Student: The target is bacterial uL24, a protein of the large ribosomal subunit. Its site combines several strands with loops, including the C-terminal stretch.

The target sequence is MRKNHVKKGDIVEVISGKERGKRGKVLQVLTEEKKVLVEKLNMIKRHTKPSQVNQQGGILEREGKIHISNVLPVDPKTSKPSRVNRKKLEDGSSVRVTKKSGEILDTI

The starting antibody Fv is VH: QVQLQESGPGLVKPSQTLSLTCSFSGFSLEVYQMAVGWIRQPSGKGLEWLAYIDSKDKTKYNPSLKSRLTISKDTSKNQVSLKITSVTAADTAVYFCARTLMNIALYWGQGTLVTVSS VL: DIQMTQSTSSLSASVGDRVTITCRASQRIKRKLAWYQQKPGKAVKLLIYYARLLRSGVPSRFSGSGSGTDYTLTISSLQQEDFATYFCQQGVNGPLTFGQGTKLEIK

The two are predicted to dock like this:
């Protein structure tokens, strides 16, 4: 399976769809679904029933899923969204580098 | 383009507090992976890492100096500041700020000389 | 603390020479090593990270190698602009530490 171009904790920009142009932090990558949760983007409302943990119930908002093809990491050098290249390491891991400016995205 | 510029007092008397400011452009500390750190170099000597602060206000200090160091940021001004208390002649150095990816200094300022002398 | 040692403080060379600068760590650092170039009046530049990966925009005559405790920076054909001081830096854990530097001077 191809490695995803985004990771948890990345700052991403949505490049298509109704959230286009908005930025947020990746909260979670859902690898098998090829979706991400991005902080405060694509907000959805859920009804919650009263429970022992939340006795009041009500309407809660949470981040909805966004397909990973619709987001790009923000290039730290240019402050614009960019595709990434990968540089392979001997231990099988890789370092993401932005395509436009060559800026390093990953801690080694 | 990423740029960083250090400013400081030039001369500080022993026992006083040294205050340094890093003004930067071409990036924002609001991006999760960004941090700004401070490194110093005494004349003709090696480099010594001092501190960094990231977009979430997480700070890390060189343990040997931690009791005297305070790093802070002002994201609206694109500035990061470092204070060093109770300075001595051993604190005389060129001070650099740098945009870091935690363990790698990607972009450095030109440096500012601070001399501690009575 | 992890001590980084550059055993050569100064090295003389001519344009066109192959130059090797060494760096030794006091313990294994798993190739988490960076090389920097420092010139008077100019910003310090990152050349190499993870011991061997070339920073974008750095000339291909620069290369890095090593593992465990022993690391090298090589300049395959020295150019006029390469006369500078070179520092290694470990990135395993804090405090982050640098070598003392190797000044590369024109012969």
């Amino acid at each position: 399976m191809r490695k995803n171009h985004v990771k948890k904790g990345d700052i991403v920009e949505v490049i298509s769809g109704k959230e286009r142009g908005k930025r947020g932090k990746v909260l979670q990558v859902l690898t098998e679904e090829k979706k991400v949760l991005v902080e405060k983007l694509n907000m959805i409302k859920r009804h919650t029933k009263p429970s022992q943990v939340n006795q009041q119930g009500g309407i809660l908002e949470r981040e909805g899923k966004i397909h990973i093809s619709n987001v790009l990491p923000v290039d730290p050098k240019t402050s614009k969204p960019s595709r990434v290249n990968r540089k392979k390491l001997e231990d099988g891991s890789s370092v993401r580098v932005t395509k436009k400016s060559g800026e390093i995205l990953d801690t080694i | 383009q990423v740029q960083l510029q250090e400013s400081g007092p030039g001369l500080v008397k022993p026992s006083q507090t040294l205050s340094l400011t890093c003004s930067f452009s071409g990036f924002s500390l609001e991006v999760y992976q960004m941090a700004v750190g401070w490194i110093r170099q005494p004349s003709g000597k090696g480099l010594e890492w001092l501190a960094y602060i990231d977009s979430k206000d997480k700070t890390k200090y060189n343990p040997s100096l931690k009791s005297r160091l305070t790093i802070s940021k002002d994201t609206s001004k694109n500035q990061v500041s470092l204070k060093i208390t109770s300075v001595t002649a051993a604190d005389t150095a060129v001070y650099f700020c740098a945009r870091t990816l935690m363990n790698i200094a990607l972009y450095w300022g030109q440096g500012t000389l601070v001399t501690v002398s009575s | 603390d992890i001590q980084m040692t550059q055993s050569t403080s100064s090295l003389s060379a001519s344009v066109g020479d192959r130059v090797t600068i060494t760096c030794r760590a006091s313990q294994r650092i798993k190739r988490k090593l960076a090389w920097y170039q420092q010139k008077p009046g100019k910003a310090v530049k990152l050349l190499i990270y993870y011991a061997r990966l070339l920073r974008s925009g750095v000339p291909s005559r620069f290369s890095g190698s090593g593992s465990g405790t022993d690391y090298t920076l090589t300049i395959s054909s020295l150019q006029q602009e390469d006369f500078a001081t070179y520092f290694c830096q470990q990135g395993v854990n804090g405090p982050l530490t640098f070598g003392q530097g190797t000044k590369l001077e024109i012969k």

How do they meet?

Tutor: Heavy CDR3 lies along target E103 to I108, and heavy CDR1 covers target G9, I11 and P76. Light CDR2 reaches target K87 to E90, and binder arginines pair with target E90 and E103. Numbering is sequential along each chain, not by an antibody scheme. All structures here are predicted, and each outcome comes from comparing modelled interfaces rather than from measurement.

Student: Round 1 makes heavy V31F, heavy Y32K and light L53F. What happens?

Tutor: Predicted affinity increases, and this becomes the baseline. Heavy F31 rests against target I11, which valine only brushes. Heavy K32 gives up the tyrosine's contact with I11, stays against target G9 and hydrogen-bonds to the target K8 backbone. Light F53 lies on target K87, as leucine does. Elsewhere, heavy N103 and light Y50 gain hydrogen bonds to the target backbone, while light R52 loses its salt bridge to target E90. Fuller hydrophobic cover of I11 may help, but no mutation is tested alone.

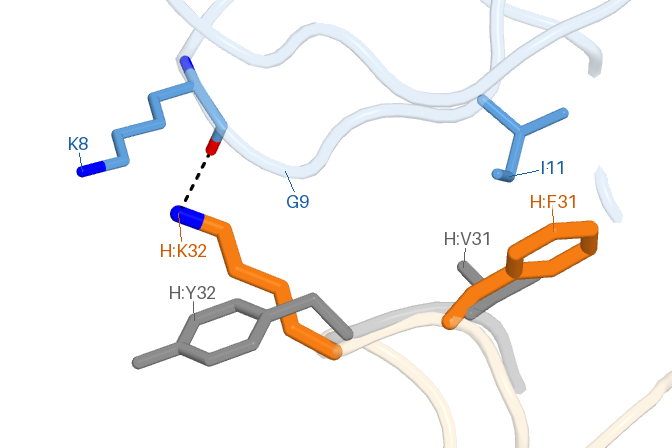
Heavy Y32K and V31F beside target K8, G9 and I11, with the old binder laid onto the new pose, old side chains gray, new ones orange and target residues blue. Each close-up shows one of several predicted models, with close polar atoms joined by dashes; only those that persist from model to model count as bonds in the text.

Student: What about heavy G26Y with light R31A in round 2?

Tutor: The pair underperforms in silico. Alanine cannot keep light R31's salt bridge to target E90. Heavy G26 grazes target P76, whereas tyrosine finds no stable partner, and heavy F31 loses target I11. The missing charge pair is one plausible cause.

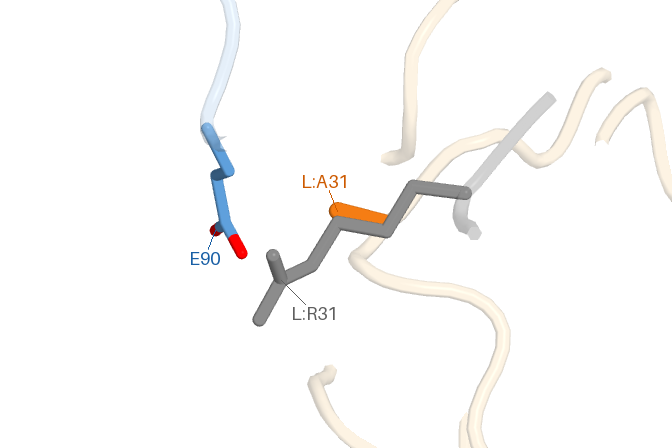
Light R31A beside target E90.

Student: Round 3 brings light Y50K and light R55N. How does it fare?

Tutor: Predicted affinity decreases sharply. In the baseline, light Y50 sits against target L89 and I108 and hydrogen-bonds to the target E90 backbone, while light R55 only skims target E103. The variant cannot be placed reliably, so I can only infer that lysine replaces the ring poorly on that hydrophobic patch.

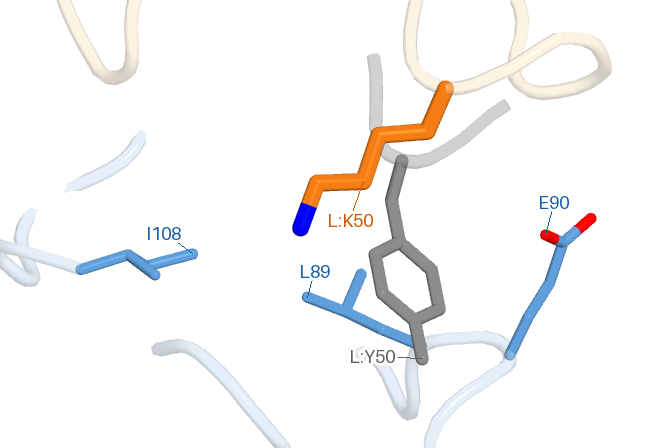
Light Y50K with target L89, E90 and I108.

Student: And round 4, heavy Q33G with heavy L101V?

Tutor: It underperforms badly in silico, leaving no trustworthy pose. Baseline heavy Q33 hydrogen-bonds to target D10, and heavy L101 lies against target I104 and D106. Glycine has no amide side chain and valine has less reach, so either could contribute.

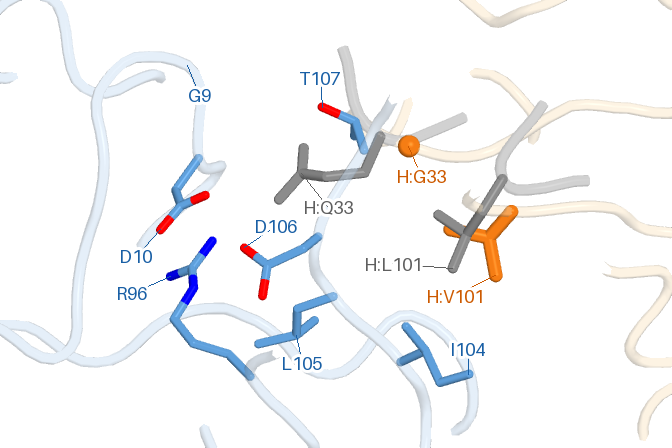
Heavy L101V and Q33G with target D10, I104, D106 and their neighbours.

Student: What do heavy L106V and light F53H do in round 5?

Tutor: They bring a large decrease in predicted affinity. Heavy L106 has only glancing contact with target E103 and I104, while light F53 leans on target K87. The more polar histidine may suit that lysine's hydrocarbon stem less well, but the new arrangement is too uncertain to tell.

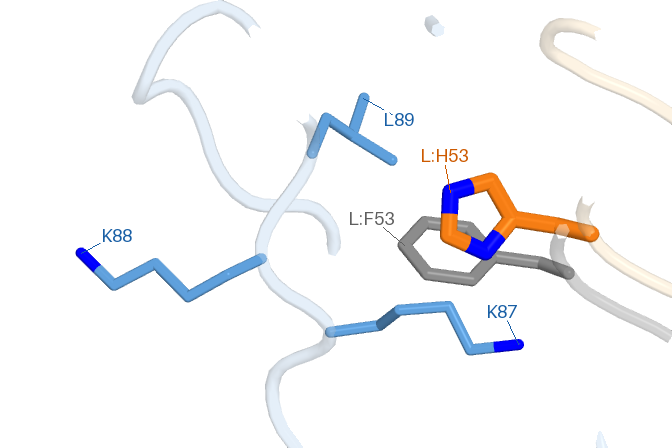
Light F53H beside target K87, K88 and L89.

Student: Round 6 combines heavy E30I, heavy Q33G and light R31T. The result?

Tutor: Predicted affinity decreases. Light T31 still touches target E90 but cannot form the arginine's salt bridge. Heavy G33 loses the hydrogen bond to target D10 and merely grazes target T107. Heavy position 30 has no lasting contact before or after, so the lost polar interactions seem the likelier cause.

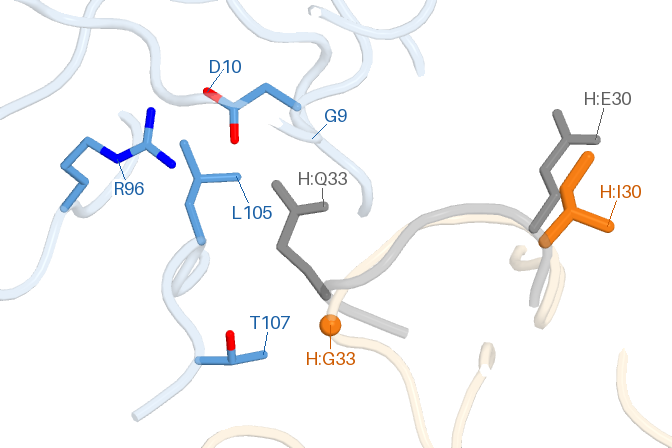
Heavy Q33G and E30I with target G9, D10, R96, L105 and T107.

Student: How about heavy F31Y and heavy N103D in round 7?

Tutor: In silico, that design underperforms by a wide margin and has no dependable pose. Baseline heavy F31 covers target I11, and heavy N103 hydrogen-bonds to the backbone of target I108. A hydroxyl may be costly on a hydrophobic surface, and aspartate may be repelled by the target's C-terminus, but both ideas are conjecture.

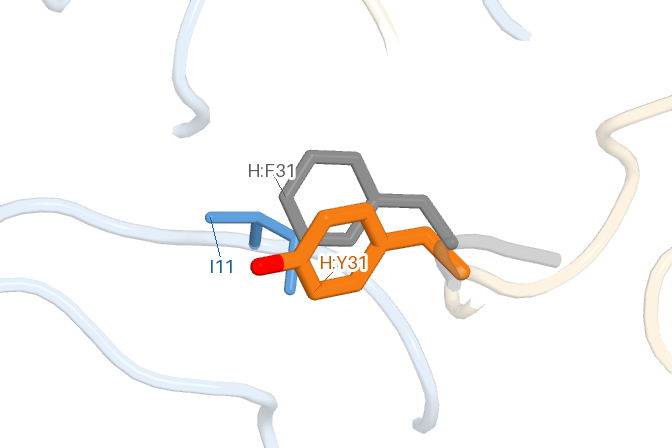
Heavy F31Y near target I11, with the variant laid onto the earlier design's pose.

Student: Round 8 has heavy L101I and light L96P. What follows?

Tutor: A steep decrease in predicted affinity, with the new contacts unresolved. Isoleucine branches closer to the backbone than leucine and may fit target I104 and D106 differently. Light L96 has no stable target contact, so any harm from proline is probably indirect, perhaps through loop shape.

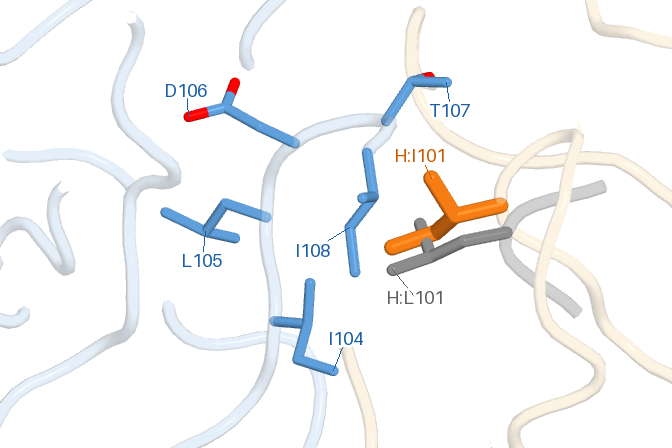
Heavy L101I along target I104 to I108.

Student: What comes of heavy M102G and light S56M in round 9?

Tutor: This design outperforms the baseline in silico and replaces it. Heavy M102 has no firm contact, and glycine just brushes target T107. Light M56 exchanges serine's hydrogen bond to the target S101 backbone for packing there, and keeps target G102. Heavy L101 now also reaches T107. Heavy K32 gains a salt bridge to target D10, though it nears the like-charged target R96, and heavy N103 and light Y50 lose their bonds to the target backbone. Glycine may let heavy CDR3 settle differently, but the effects are not separated.

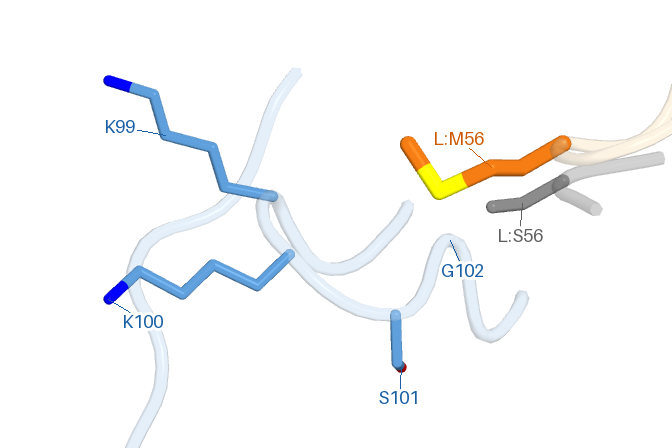
Light S56M beside target K99, K100, S101 and G102.

Student: And heavy L101Y with light Y49W in round 10?

Tutor: Predicted affinity decreases. Heavy Y101 trades target T107 for packing and a backbone hydrogen bond at target L105. Light W49 keeps the tyrosine's partners and adds target V95 and V97. However, heavy K32 loses its salt bridge to target D10, and light Y50 and R52 lose polar bonds to target E90. The extra bulk may gain local contact at the expense of the wider fit.

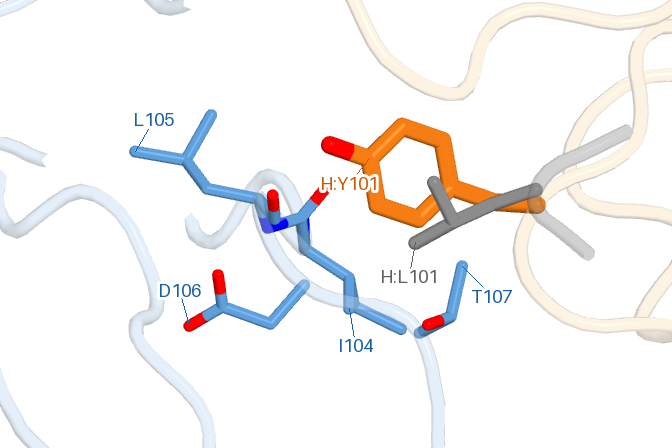
Heavy L101Y with target I104, L105, D106 and T107.

Student: Round 11 makes heavy L101V, light R31S and light M56S. How does it compare?

Tutor: It underperforms severely in silico. Heavy V101 keeps target I104 but loses target D106 and T107. Light S31 offers target E90 a hydrogen bond in place of a salt bridge, and light S56 swaps methionine's packing for the bond to the target S101 backbone. Shorter reach and lost charge pairing would fit the earlier rounds.

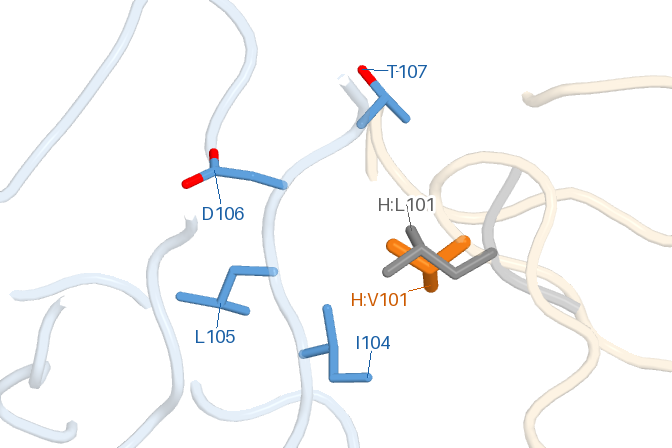
Heavy L101V along target I104 to T107.

Student: What about round 12, with heavy F31V, heavy Y107R and light Y49K?

Tutor: Predicted affinity decreases greatly, and no credible pose emerges. Each mutation removes an interface ring: heavy F31 on target I11, heavy Y107 hydrogen-bonded to target E103, and light Y49 against target K87, I104 and I108. Lost aromatic packing is a reasonable guess, and light K49 might also repel target K87.

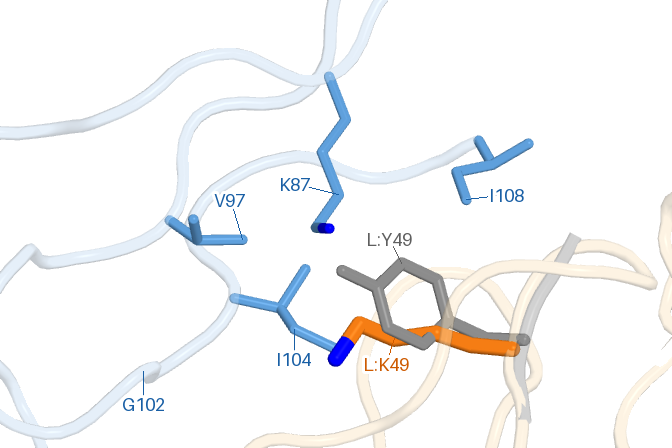
Light Y49K near target K87, I104 and I108, with the variant laid onto the earlier design's pose.

Student: Round 13 pairs light K32R with light M56S. What happens?

Tutor: Predicted affinity increases, giving a new baseline. Light R32 rests on target I108, as lysine does. Light S56 regains its hydrogen bond to the target S101 backbone and stays against target G102. Light Y50 recovers its bond to the target E90 backbone, while heavy K32 loses its salt bridge to target D10. The contacts do not clearly explain the gain. Since swaps in both directions at light 56 accompany increases, neither residue is shown to be preferable.

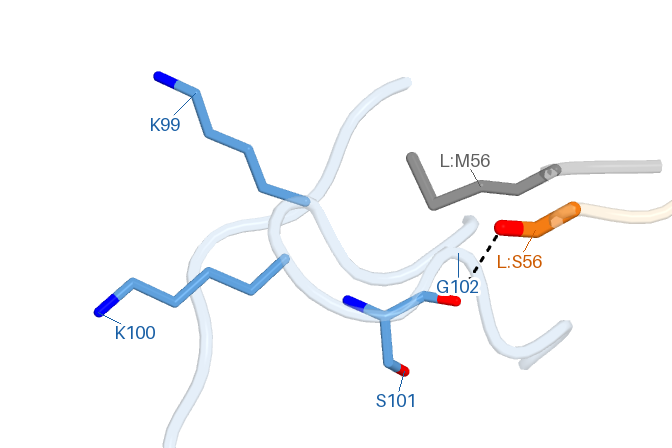
Light M56S beside target K99 to G102.

Student: How do heavy E30I and light R55F fare in round 14?

Tutor: They underperform in silico. Light F55 lies on target I104 but forfeits the arginine's salt bridge to target E103, and light R32 and Y49 lose target I108. Heavy position 30 stays marginal, skimming target I11, so the light mutation seems the likelier cause.

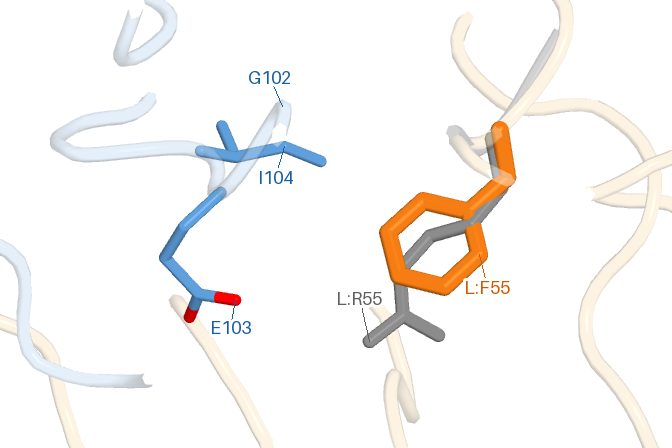
Light R55F with target G102, E103 and I104.

Student: And heavy E30I with heavy K60R in round 15?

Tutor: Predicted affinity is essentially unchanged, so the baseline stays. Heavy I30 settles against target I11, which glutamate only grazes, and heavy position 60 engages nothing consistently with either side chain. Heavy K32 regains its salt bridge to target D10 as light R55 loses its own to target E103, so the changes may cancel.

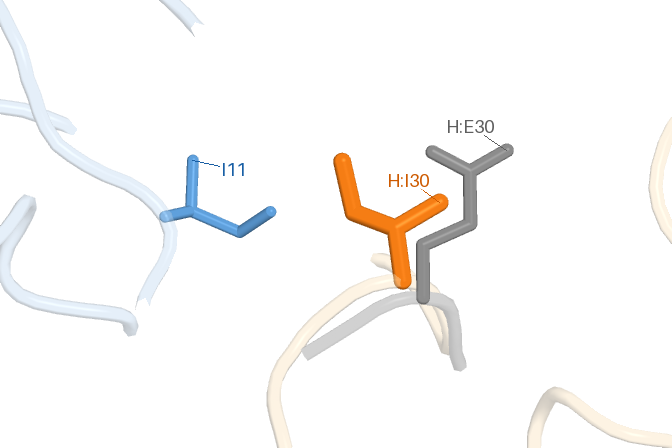
Heavy E30I beside target I11.

Student: Which design is best overall?

Tutor: The round 13 design, which far outperforms the start in silico, with a moderately confident interface. It carries heavy V31F, Y32K and M102G, and light K32R and L53F.

Its sequence is VH: QVQLQESGPGLVKPSQTLSLTCSFSGFSLEFKQMAVGWIRQPSGKGLEWLAYIDSKDKTKYNPSLKSRLTISKDTSKNQVSLKITSVTAADTAVYFCARTLGNIALYWGQGTLVTVSS VL: DIQMTQSTSSLSASVGDRVTITCRASQRIKRRLAWYQQKPGKAVKLLIYYARFLRSGVPSRFSGSGSGTDYTLTISSLQQEDFATYFCQQGVNGPLTFGQGTKLEIK

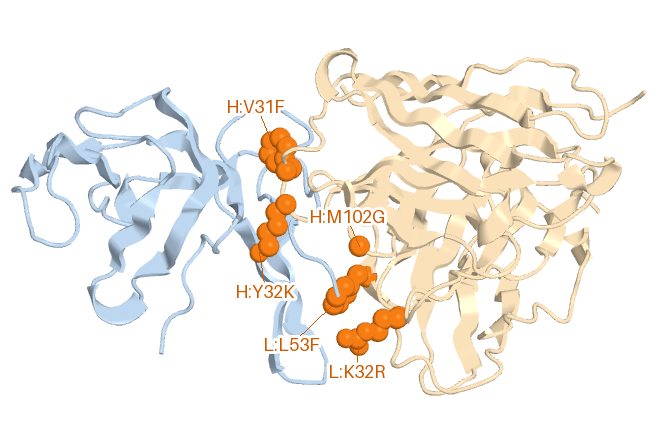
The whole final complex, with the target pale blue, the binder pale orange and side chains that differ from the start as orange spheres.

Student: What does this target want from a binder?

Tutor: The predictions favor rings on its nonpolar surfaces: heavy F31 on target I11, V74 and P76, and light Y49, Y50 and F53 across target K87, L89, I104 and I108. They favor leucine at heavy 101, along target I104, D106 and T107, and accept glycine beside it at heavy 102. They also favor arginines at the acidic spots, with light R31 and R52 facing target E90, and heavy R99 and light R55 facing target E103 alongside a hydrogen bond from heavy Y107.

They argue against removing the charge at light 31 or 55, replacing light-chain interface rings with lysine or histidine, and reshaping heavy L101. Because every round combines mutations, each of these preferences remains an inference.